# Designing a minibinder against a Rhodotorula SCP2 domain

The target, all or part of an SCP2 domain-containing protein from Rhodotorula: MSIAVSEIPSTKLFDLIKEGLEGMSDKEKKDNIKKVNGIFEMNVKSGSNEATYTIDLKKEGKVYKGSAKPKADVTISLQDDVFQQLADGKINGQKAFMSGKLKVRGNIMLATKLDTVLKGAQKKANL

The starting binder, 84 residues long: GEEEEEEEEEEEEELEKFFPEFDELDALQRRLKKNPSAKSREEFQKKFEEIASKAPGASPKVREIVLIFLLFYIIFFIILNKLN

Here is the predicted structure of the unmutated complex.
């Protein structure tokens, strides 16, 4: 059954991830997926619409709609088009993070400050 | 103030040590996208595992950032395998 939200097209990617994980054996999940060892709560936004999903790459190798159960290790927010670009491999997580396209709750100070220090200091010096 | 900035500079240096690892993983991702094969999948998975094995030893903030980077690589891998 689809967990996508039609108003946010990239949420169809959660259906693909869910189905991909369901198609893996327990050994494949252990060898390939659970090495991430993280539970991720993802908030995807498009205009005034938003939806929250959880990717469990720690315990069960599952994807479901809604907040993490148990508590997420990482909570991130991103725009619909950014998620599509990341999933397509058109942009990587490092570039999206450093350019501020990924918002990390609870750790936003480190991510924002790192990017700001490297880029903002250079821009201020040039102005 | 200054103590916070010194700690963040150390974390920046720690995170920067991962950048070459992710550059290599990114190159392997591009090769896997263009030419999916048992060999290109194995090369990608091996490098991914090398990076993932280092994440638990990182400081908490760096580990969370590394996990975010890894997430999108594994999403790509899962979707690629689903479509093939």

The site is largely hydrophobic. The binder's third helix lies against target Ile17, Val36, Phe40, Ile76 and Phe97, among others, while its first two helices reach polar residues such as target Asn32, Asn92 and Lys113. All structures and outcomes here are computational predictions, and none has been measured. Every mutation is in the binder.

## Ile65→Phe, Leu71→Trp and Lys82→Asn

What happens when helix 3 gains two aromatics and loses a charge?

Result: Predicted affinity falls sharply, and no reliable pose emerges. Ile65 originally rests on target Phe97 and Leu71 on target Phe40, while Lys82 forms a salt bridge with target Glu19. Crowding or the missing charge could be responsible.

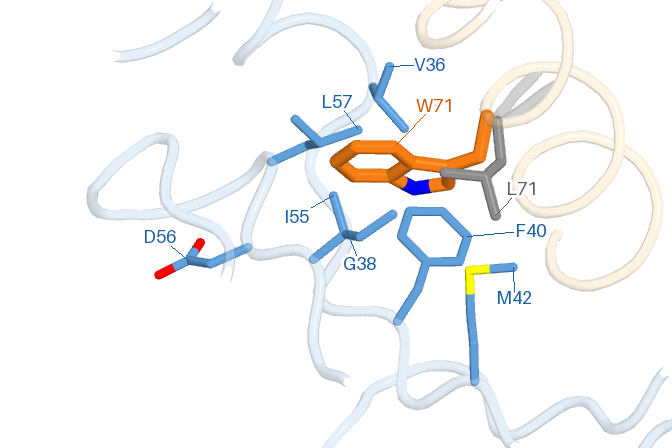
Leu71→Trp laid onto the earlier pose near target Phe40, Met42 and Ile55, with the old side chain gray, the new one orange and target residues blue. Only one of the repeated predictions is pictured each time, with dashes for its possible hydrogen bonds; only those that persist from model to model count as bonds in the text.

## Glu8→Asp and Gln29→Met

How does helix 1 take a shorter acid and a methionine?

Result: This variant is inferior by the score. Asp8 keeps the salt bridge to target Lys113, and Met29 gives up only a glancing contact with target Gly89. Binder Ile74 and Ile78 lose touch with target Ile33, which may matter, though neither is mutated.

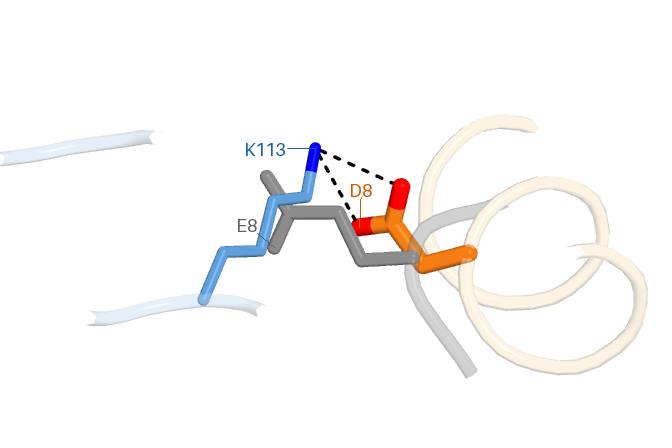
Glu8→Asp beside target Lys113.

## Glu11→Pro, Lys33→Arg and Tyr73→Trp

What about a proline in helix 1, together with two larger side chains?

Result: The variant is predicted to bind much more weakly. Arg33 hydrogen-bonds to the backbone of target Ala87 as well as Asp88, and Trp73 settles against target Asn92, but binder Glu8 loses its salt bridge to target Lys113. Proline lacks a backbone NH and may disturb that end of the helix.

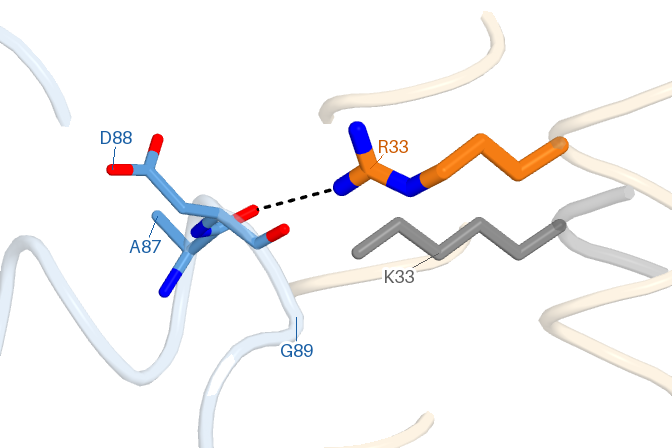
Lys33→Arg with target Ala87, Asp88 and Gly89.

## Lys61→Ala and Glu64→Lys

Suppose helix 3 loses one lysine and gains another a turn later?

Result: Predicted binding is improved, and both mutations are carried forward. Glu64 only grazed target Asp73, Val74 and Asn107. Lys64 lies against target Val74 and Leu110, the latter previously contacted by binder Lys61, while Ala61 meets target Lys113. Lysine's long hydrocarbon stem plausibly suits these nonpolar neighbours, and the swap removes an acid near target Asp73.

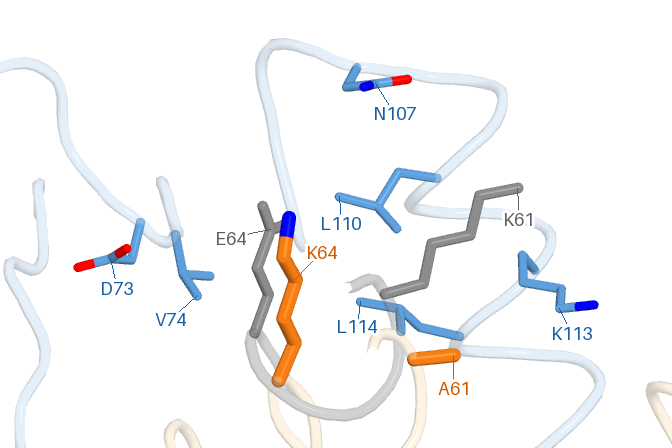
Glu64→Lys and Lys61→Ala among target Asp73, Val74, Leu110 and Lys113.

## Glu9→Pro, Tyr73→Trp and Ile74→Thr

How does a proline at position 9 fare alongside two changes in helix 3?

Result: Predicted affinity decreases steeply, and the binder docks differently. Trp73 lacks tyrosine's hydrogen bond to target Gln94, and the smaller, polar Thr74 keeps target Val36 but loses Ile33. Pro9 has no lasting contact, though it could distort helix 1.

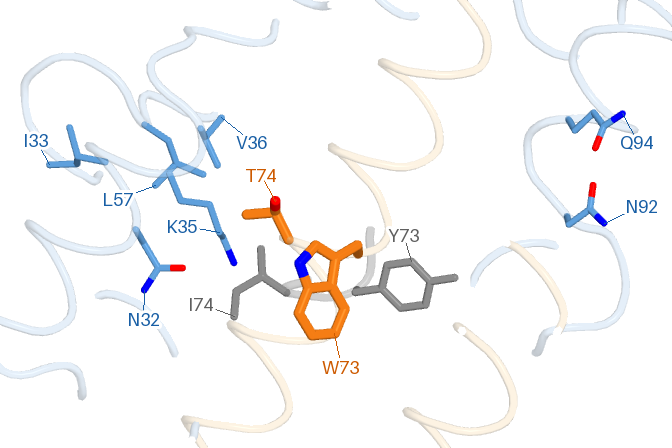
Ile74→Thr and Tyr73→Trp with target Ile33, Lys35, Val36 and Gln94.

## Tyr73→Phe, Phe76→Tyr and Lys82→Arg

Do three conservative swaps in helix 3 make a difference?

Result: Predicted binding is essentially unchanged, so the best design so far stays. Phe73 cannot hydrogen-bond to target Gln94, and Tyr76 only brushes target Ala87 and Asp88. Arg82 preserves the salt bridge to target Glu19 and also reaches Leu16. The bond to target Gln94 seems dispensable, unless gains elsewhere offset its loss.

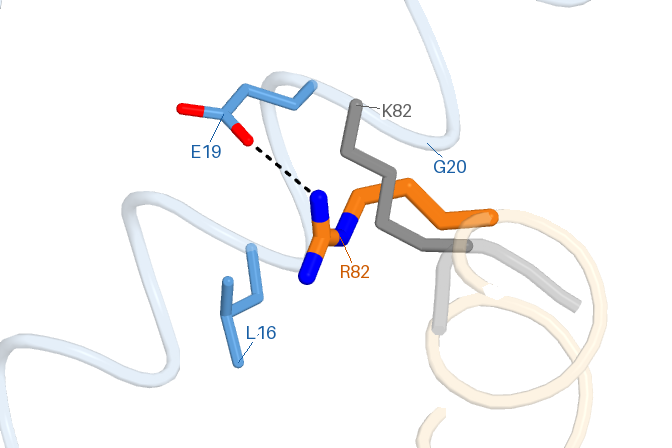
Lys82→Arg beside target Leu16, Glu19 and Gly20.

## Leu67→Met, Tyr73→Trp and Phe76→Lys

What if helix 3 takes methionine, tryptophan and lysine instead?

Result: The variant is far inferior by the score. Met67 keeps target Phe40 but loses Val36. Trp73 and Lys76 have no stable partners, where their predecessors met target Gln94 and Asp88. Tryptophan at 73 again accompanies a large drop, although never as the sole mutation.

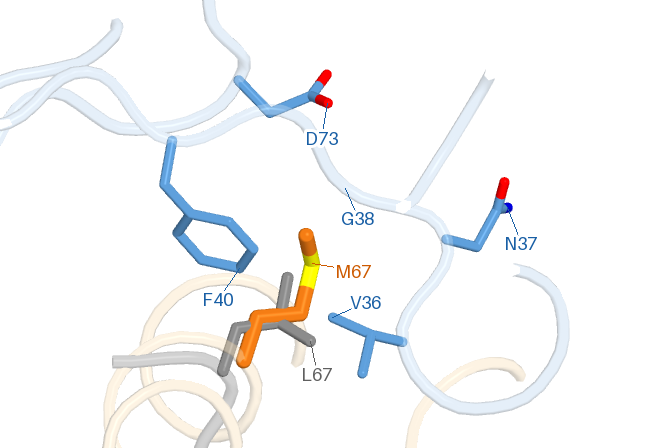
Leu67→Met near target Val36 and Phe40.

## Lys17→Glu and Ile79→Val

How much can a charge reversal and one less carbon matter?

Result: Predicted binding is greatly reduced, and the pose changes. Ile79 spans target Leu13, Leu16 and Ile17, whereas Val79 reaches only Ile17, perhaps leaving this hydrophobic patch underfilled. Binder position 17 has no regular contact in either form, but an indirect effect of its charge remains possible.

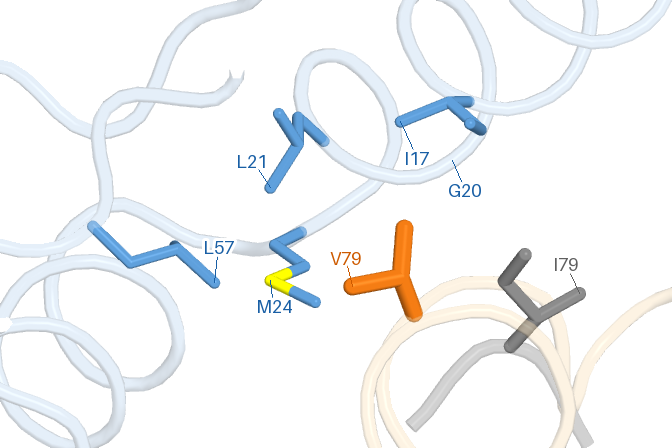
Ile79→Val near target Ile17, Gly20 and Leu21, with the old binder laid onto the new pose.

## Glu16→Ala, Lys33→Met and Gln45→Met

What follows when three polar residues in helices 1 and 2 become nonpolar?

Result: Predicted affinity rises, and all three mutations are kept. Glu16 lay against target Lys124 and Ala125; Ala16 sits against Ala121 and Ala125, a reasonable match of small nonpolar surfaces. Met45 replaces a hydrogen bond to target Asn32 with packing. Met33 gives up the bond to the backbone of target Asp88, while binder Arg30 gains one to that of target Gly89. No single mutation can be credited.

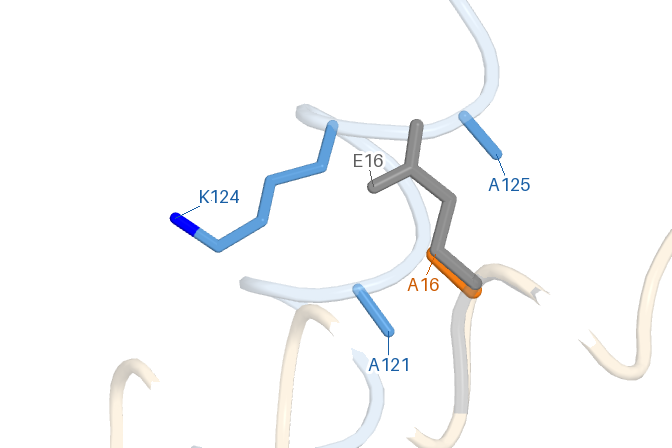
Glu16→Ala with target Ala121, Lys124 and Ala125.

## Glu12→Leu and Ala61→Lys

Does a leucine in helix 1 help, with lysine restored at 61?

Result: Predicted affinity holds about level, and neither mutation is kept. Leu12 trades glutamate's salt bridge with target Lys124 for packing on Lys113 and Leu114, retaining Val117. Lys61 merely skims target Asn107. Hydrophobic contact may be compensating for the lost charge pair.

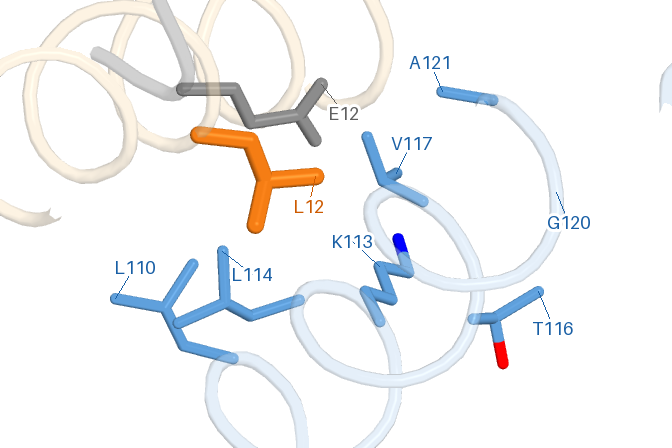
Glu12→Leu near target Lys113, Leu114 and Val117.

## Ala61→Lys, Ile68→Thr and Phe69→Leu

Can helix 3 pair that lysine with two smaller side chains?

Result: Predicted affinity decreases drastically, with no dependable pose. In the best design so far, Ile68 nestles among target Val74, Ile76, Phe97 and Leu102, and Phe69 covers target Gly93, Gln94 and Phe97. Since Lys61 was just tolerated, suspicion falls on the polar threonine, the missing ring, or both.

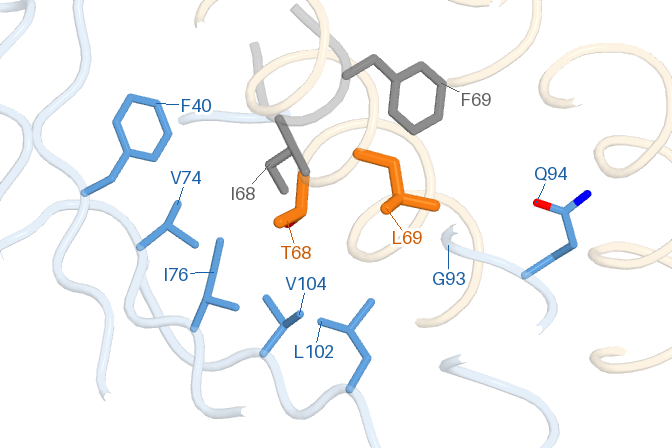
Ile68→Thr and Phe69→Leu near target Val74, Ile76, Gly93 and Leu102.

## Glu49→Phe and Phe72→Leu

What if helix 2 gains a ring while helix 3 loses one?

Result: This variant is predicted to bind far more weakly. Phe72 fills a pocket lined by target Met42, Ile76, Leu78, Phe83, Leu86 and Leu102; Leu72 instead touches target Phe40 and Gly93. Phe49 gains contact with target Lys35, but that probably cannot make up for a vacated pocket.

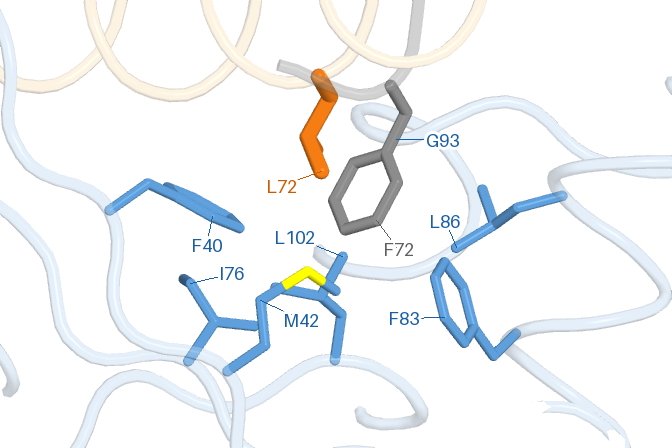
Phe72→Leu with target Phe40, Met42, Phe83, Leu86 and Gly93.

## Glu12→Leu, Ala61→Lys and Leu67→Ala

What does an alanine at 67 add to the earlier leucine and lysine pair?

Result: There is little change in predicted binding, and the best design so far stands. Leu12 again lies on target Lys113, Leu114 and Val117, and Lys61 meets target Asn107. Ala67 keeps target Phe40 while losing Val36. Because the pair was also neutral without it, position 67 appears not to need leucine's bulk.

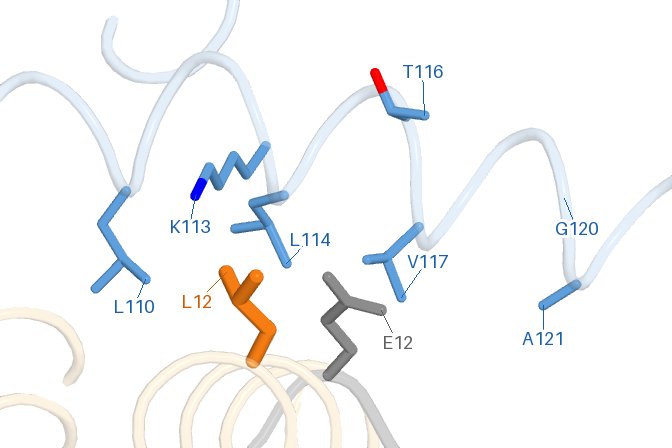
Glu12→Leu alongside target Leu110, Lys113, Leu114 and Val117.

## Glu8→Ser, Tyr73→Arg and Lys82→Glu

How does the binder respond to three changes of charge?

Result: Predicted binding is severely reduced, and the complex cannot be placed with confidence. Glu82 would put an acid beside target Glu19, turning attraction into likely repulsion. Arg73 also removes an aromatic ring near target Gln94, while Ser8 replaces a residue that only grazed target Thr116.

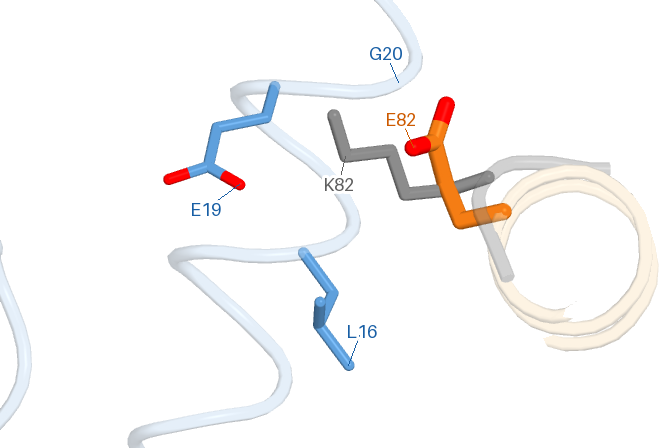
Lys82→Glu laid onto the earlier pose beside target Leu16, Glu19 and Gly20.

## Glu49→Lys and Arg63→Gly

What comes of reversing a charge in helix 2 and putting glycine in helix 3?

Result: Predicted affinity falls a long way, and the binder adopts another pose. Glu49 only brushed target Asp31 and Asn32, and Arg63 target Asn37 and Asp73, so lost contacts explain little. Glycine may loosen the helix, or the altered charges may favor a different placement.

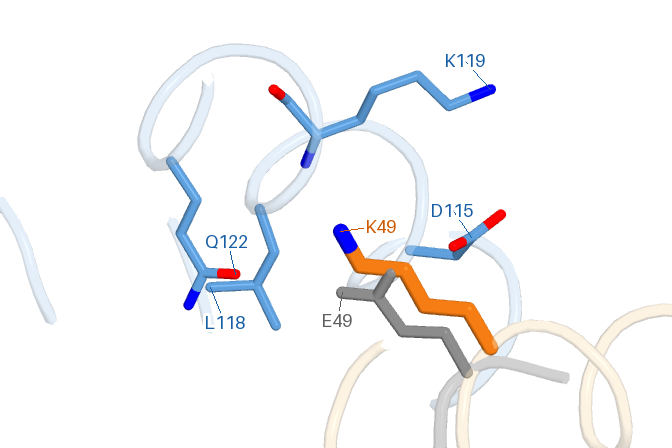
Glu49→Lys near target Asp115, Leu118 and Gln122, with the old binder laid onto the new pose.

## Glu49→Gln, Arg63→Ile and Phe69→Trp

And if those two positions become neutral while residue 69 grows?

Result: By the score, this variant is greatly inferior. The pose shifts, bringing Gln49 to target Gln122 and Ile63 to target Ile108. Trp69 contacts target Asn92 and Gln94 but loses Gly93 and Phe97. The larger ring may fit poorly, though the pose also moved when only 49 and 63 changed.

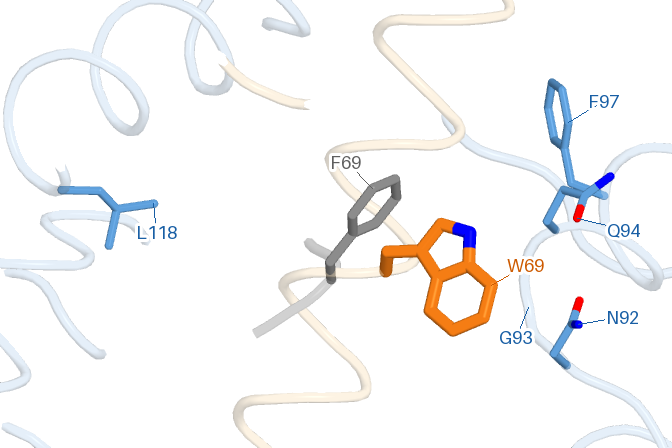
Phe69→Trp with target Asn92, Gly93, Gln94 and Phe97.

## Glu12→Arg, Ile68→Arg and Ile74→Leu

How do two arginines and an isomer swap fare?

Result: Much weaker binding is predicted, without a trustworthy pose. Arg68 would bring a charge among target Val74, Ile76 and Phe97, where burying it should be costly. Arg12 would face target Lys124 with like charge, and Leu74 may alter the fit against target Ile33.

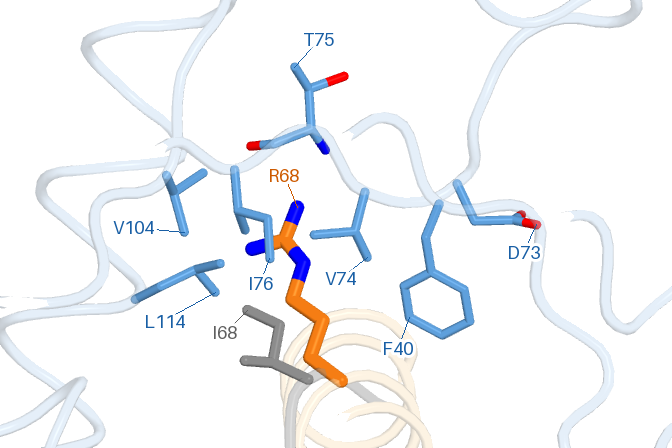
Ile68→Arg laid onto the earlier pose near target Phe40, Val74, Ile76 and Val104.

## Phe48→Ser, Leu67→Tyr and Lys82→Arg

Suppose position 48 shrinks while 67 and 82 grow?

Result: Predicted affinity decreases substantially. Ser48 hydrogen-bonds to target Lys35 but abandons Val36, and Tyr67 leaves target Phe40 for Asn37, keeping Val36. Arg82 retains its salt bridge to target Glu19 and was tolerated earlier, so the other two mutations are likelier causes.

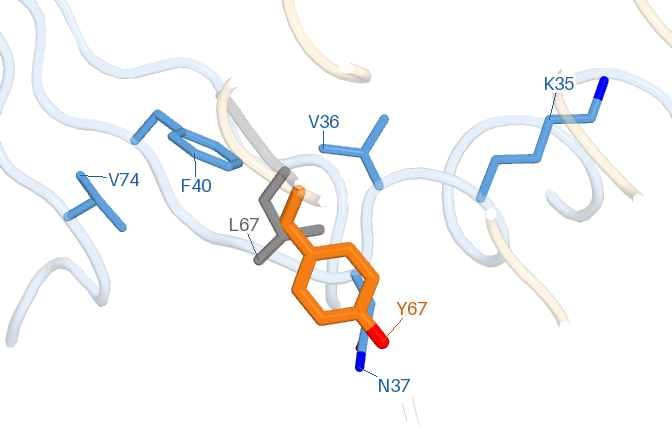
Leu67→Tyr among target Val36, Asn37 and Phe40.

## Glu9→Arg, Asp26→Ser and Phe72→Tyr

What happens when helix 1 loses two acids and residue 72 gains a hydroxyl?

Result: Predicted binding is heavily reduced, in a different pose. Ser26 still hydrogen-bonds to target Asn92, and Arg9 finds no regular partner. Tyr72 bonds to the backbone of target Leu86 but loses the rest of phenylalanine's pocket, which may have little room for a polar group.

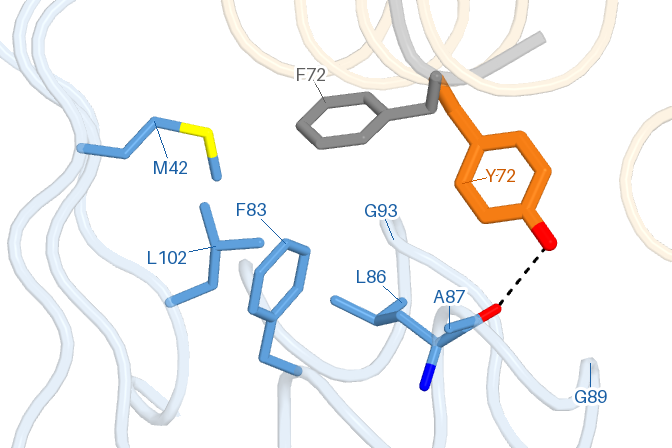
Phe72→Tyr with target Met42, Phe83, Leu86 and Leu102.

## What the predictions favor

The best design overall carries Glu16→Ala, Lys33→Met, Gln45→Met, Lys61→Ala and Glu64→Lys. It is far superior to the start by the score, with a confidently modelled interface.

Its sequence: GEEEEEEEEEEEEELAKFFPEFDELDALQRRLMKNPSAKSREEFMKKFEEIASKAPGASPAVRKIVLIFLLFYIIFFIILNKLN

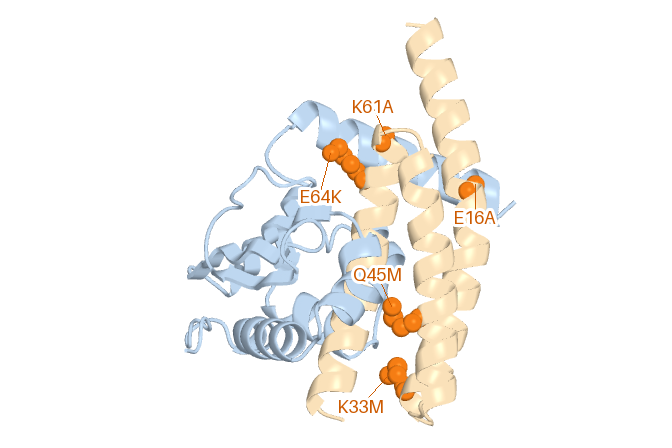
The final complex, with the target pale blue, the binder pale orange and side chains that differ from the start as orange spheres.

The predictions favor a closely fitted hydrophobic face on binder helix 3, although mutations made together leave individual effects uncertain. Keep Phe72 in the pocket around target Phe83 and Leu86, and Ile65, Ile68 and Phe69 around target Phe97. Aliphatic side chains at binder 71, 74, 75, 78 and 79 cover target Phe40, Ile33 and Ile17. Binder position 67 accepts leucine or alanine, and 73 tyrosine or phenylalanine.

Around that core, the models favor binder Lys64 beside target Asp73 and Val74, and lysine or arginine at binder 82 facing target Glu19. Binder Phe48 covers target Val36. On helix 1, Leu15, Ala16 and Phe19 meet the target helix bearing Val117, Ala121 and Ala125, while glutamates pair with target Lys113 and Lys124.

Avoid polar or charged side chains at binder 68 and 72, resizing the ring at 69 or 72, tryptophan at 73, an acid at 82, and proline or glycine within the helices. Each appears only in variants predicted to bind much more weakly.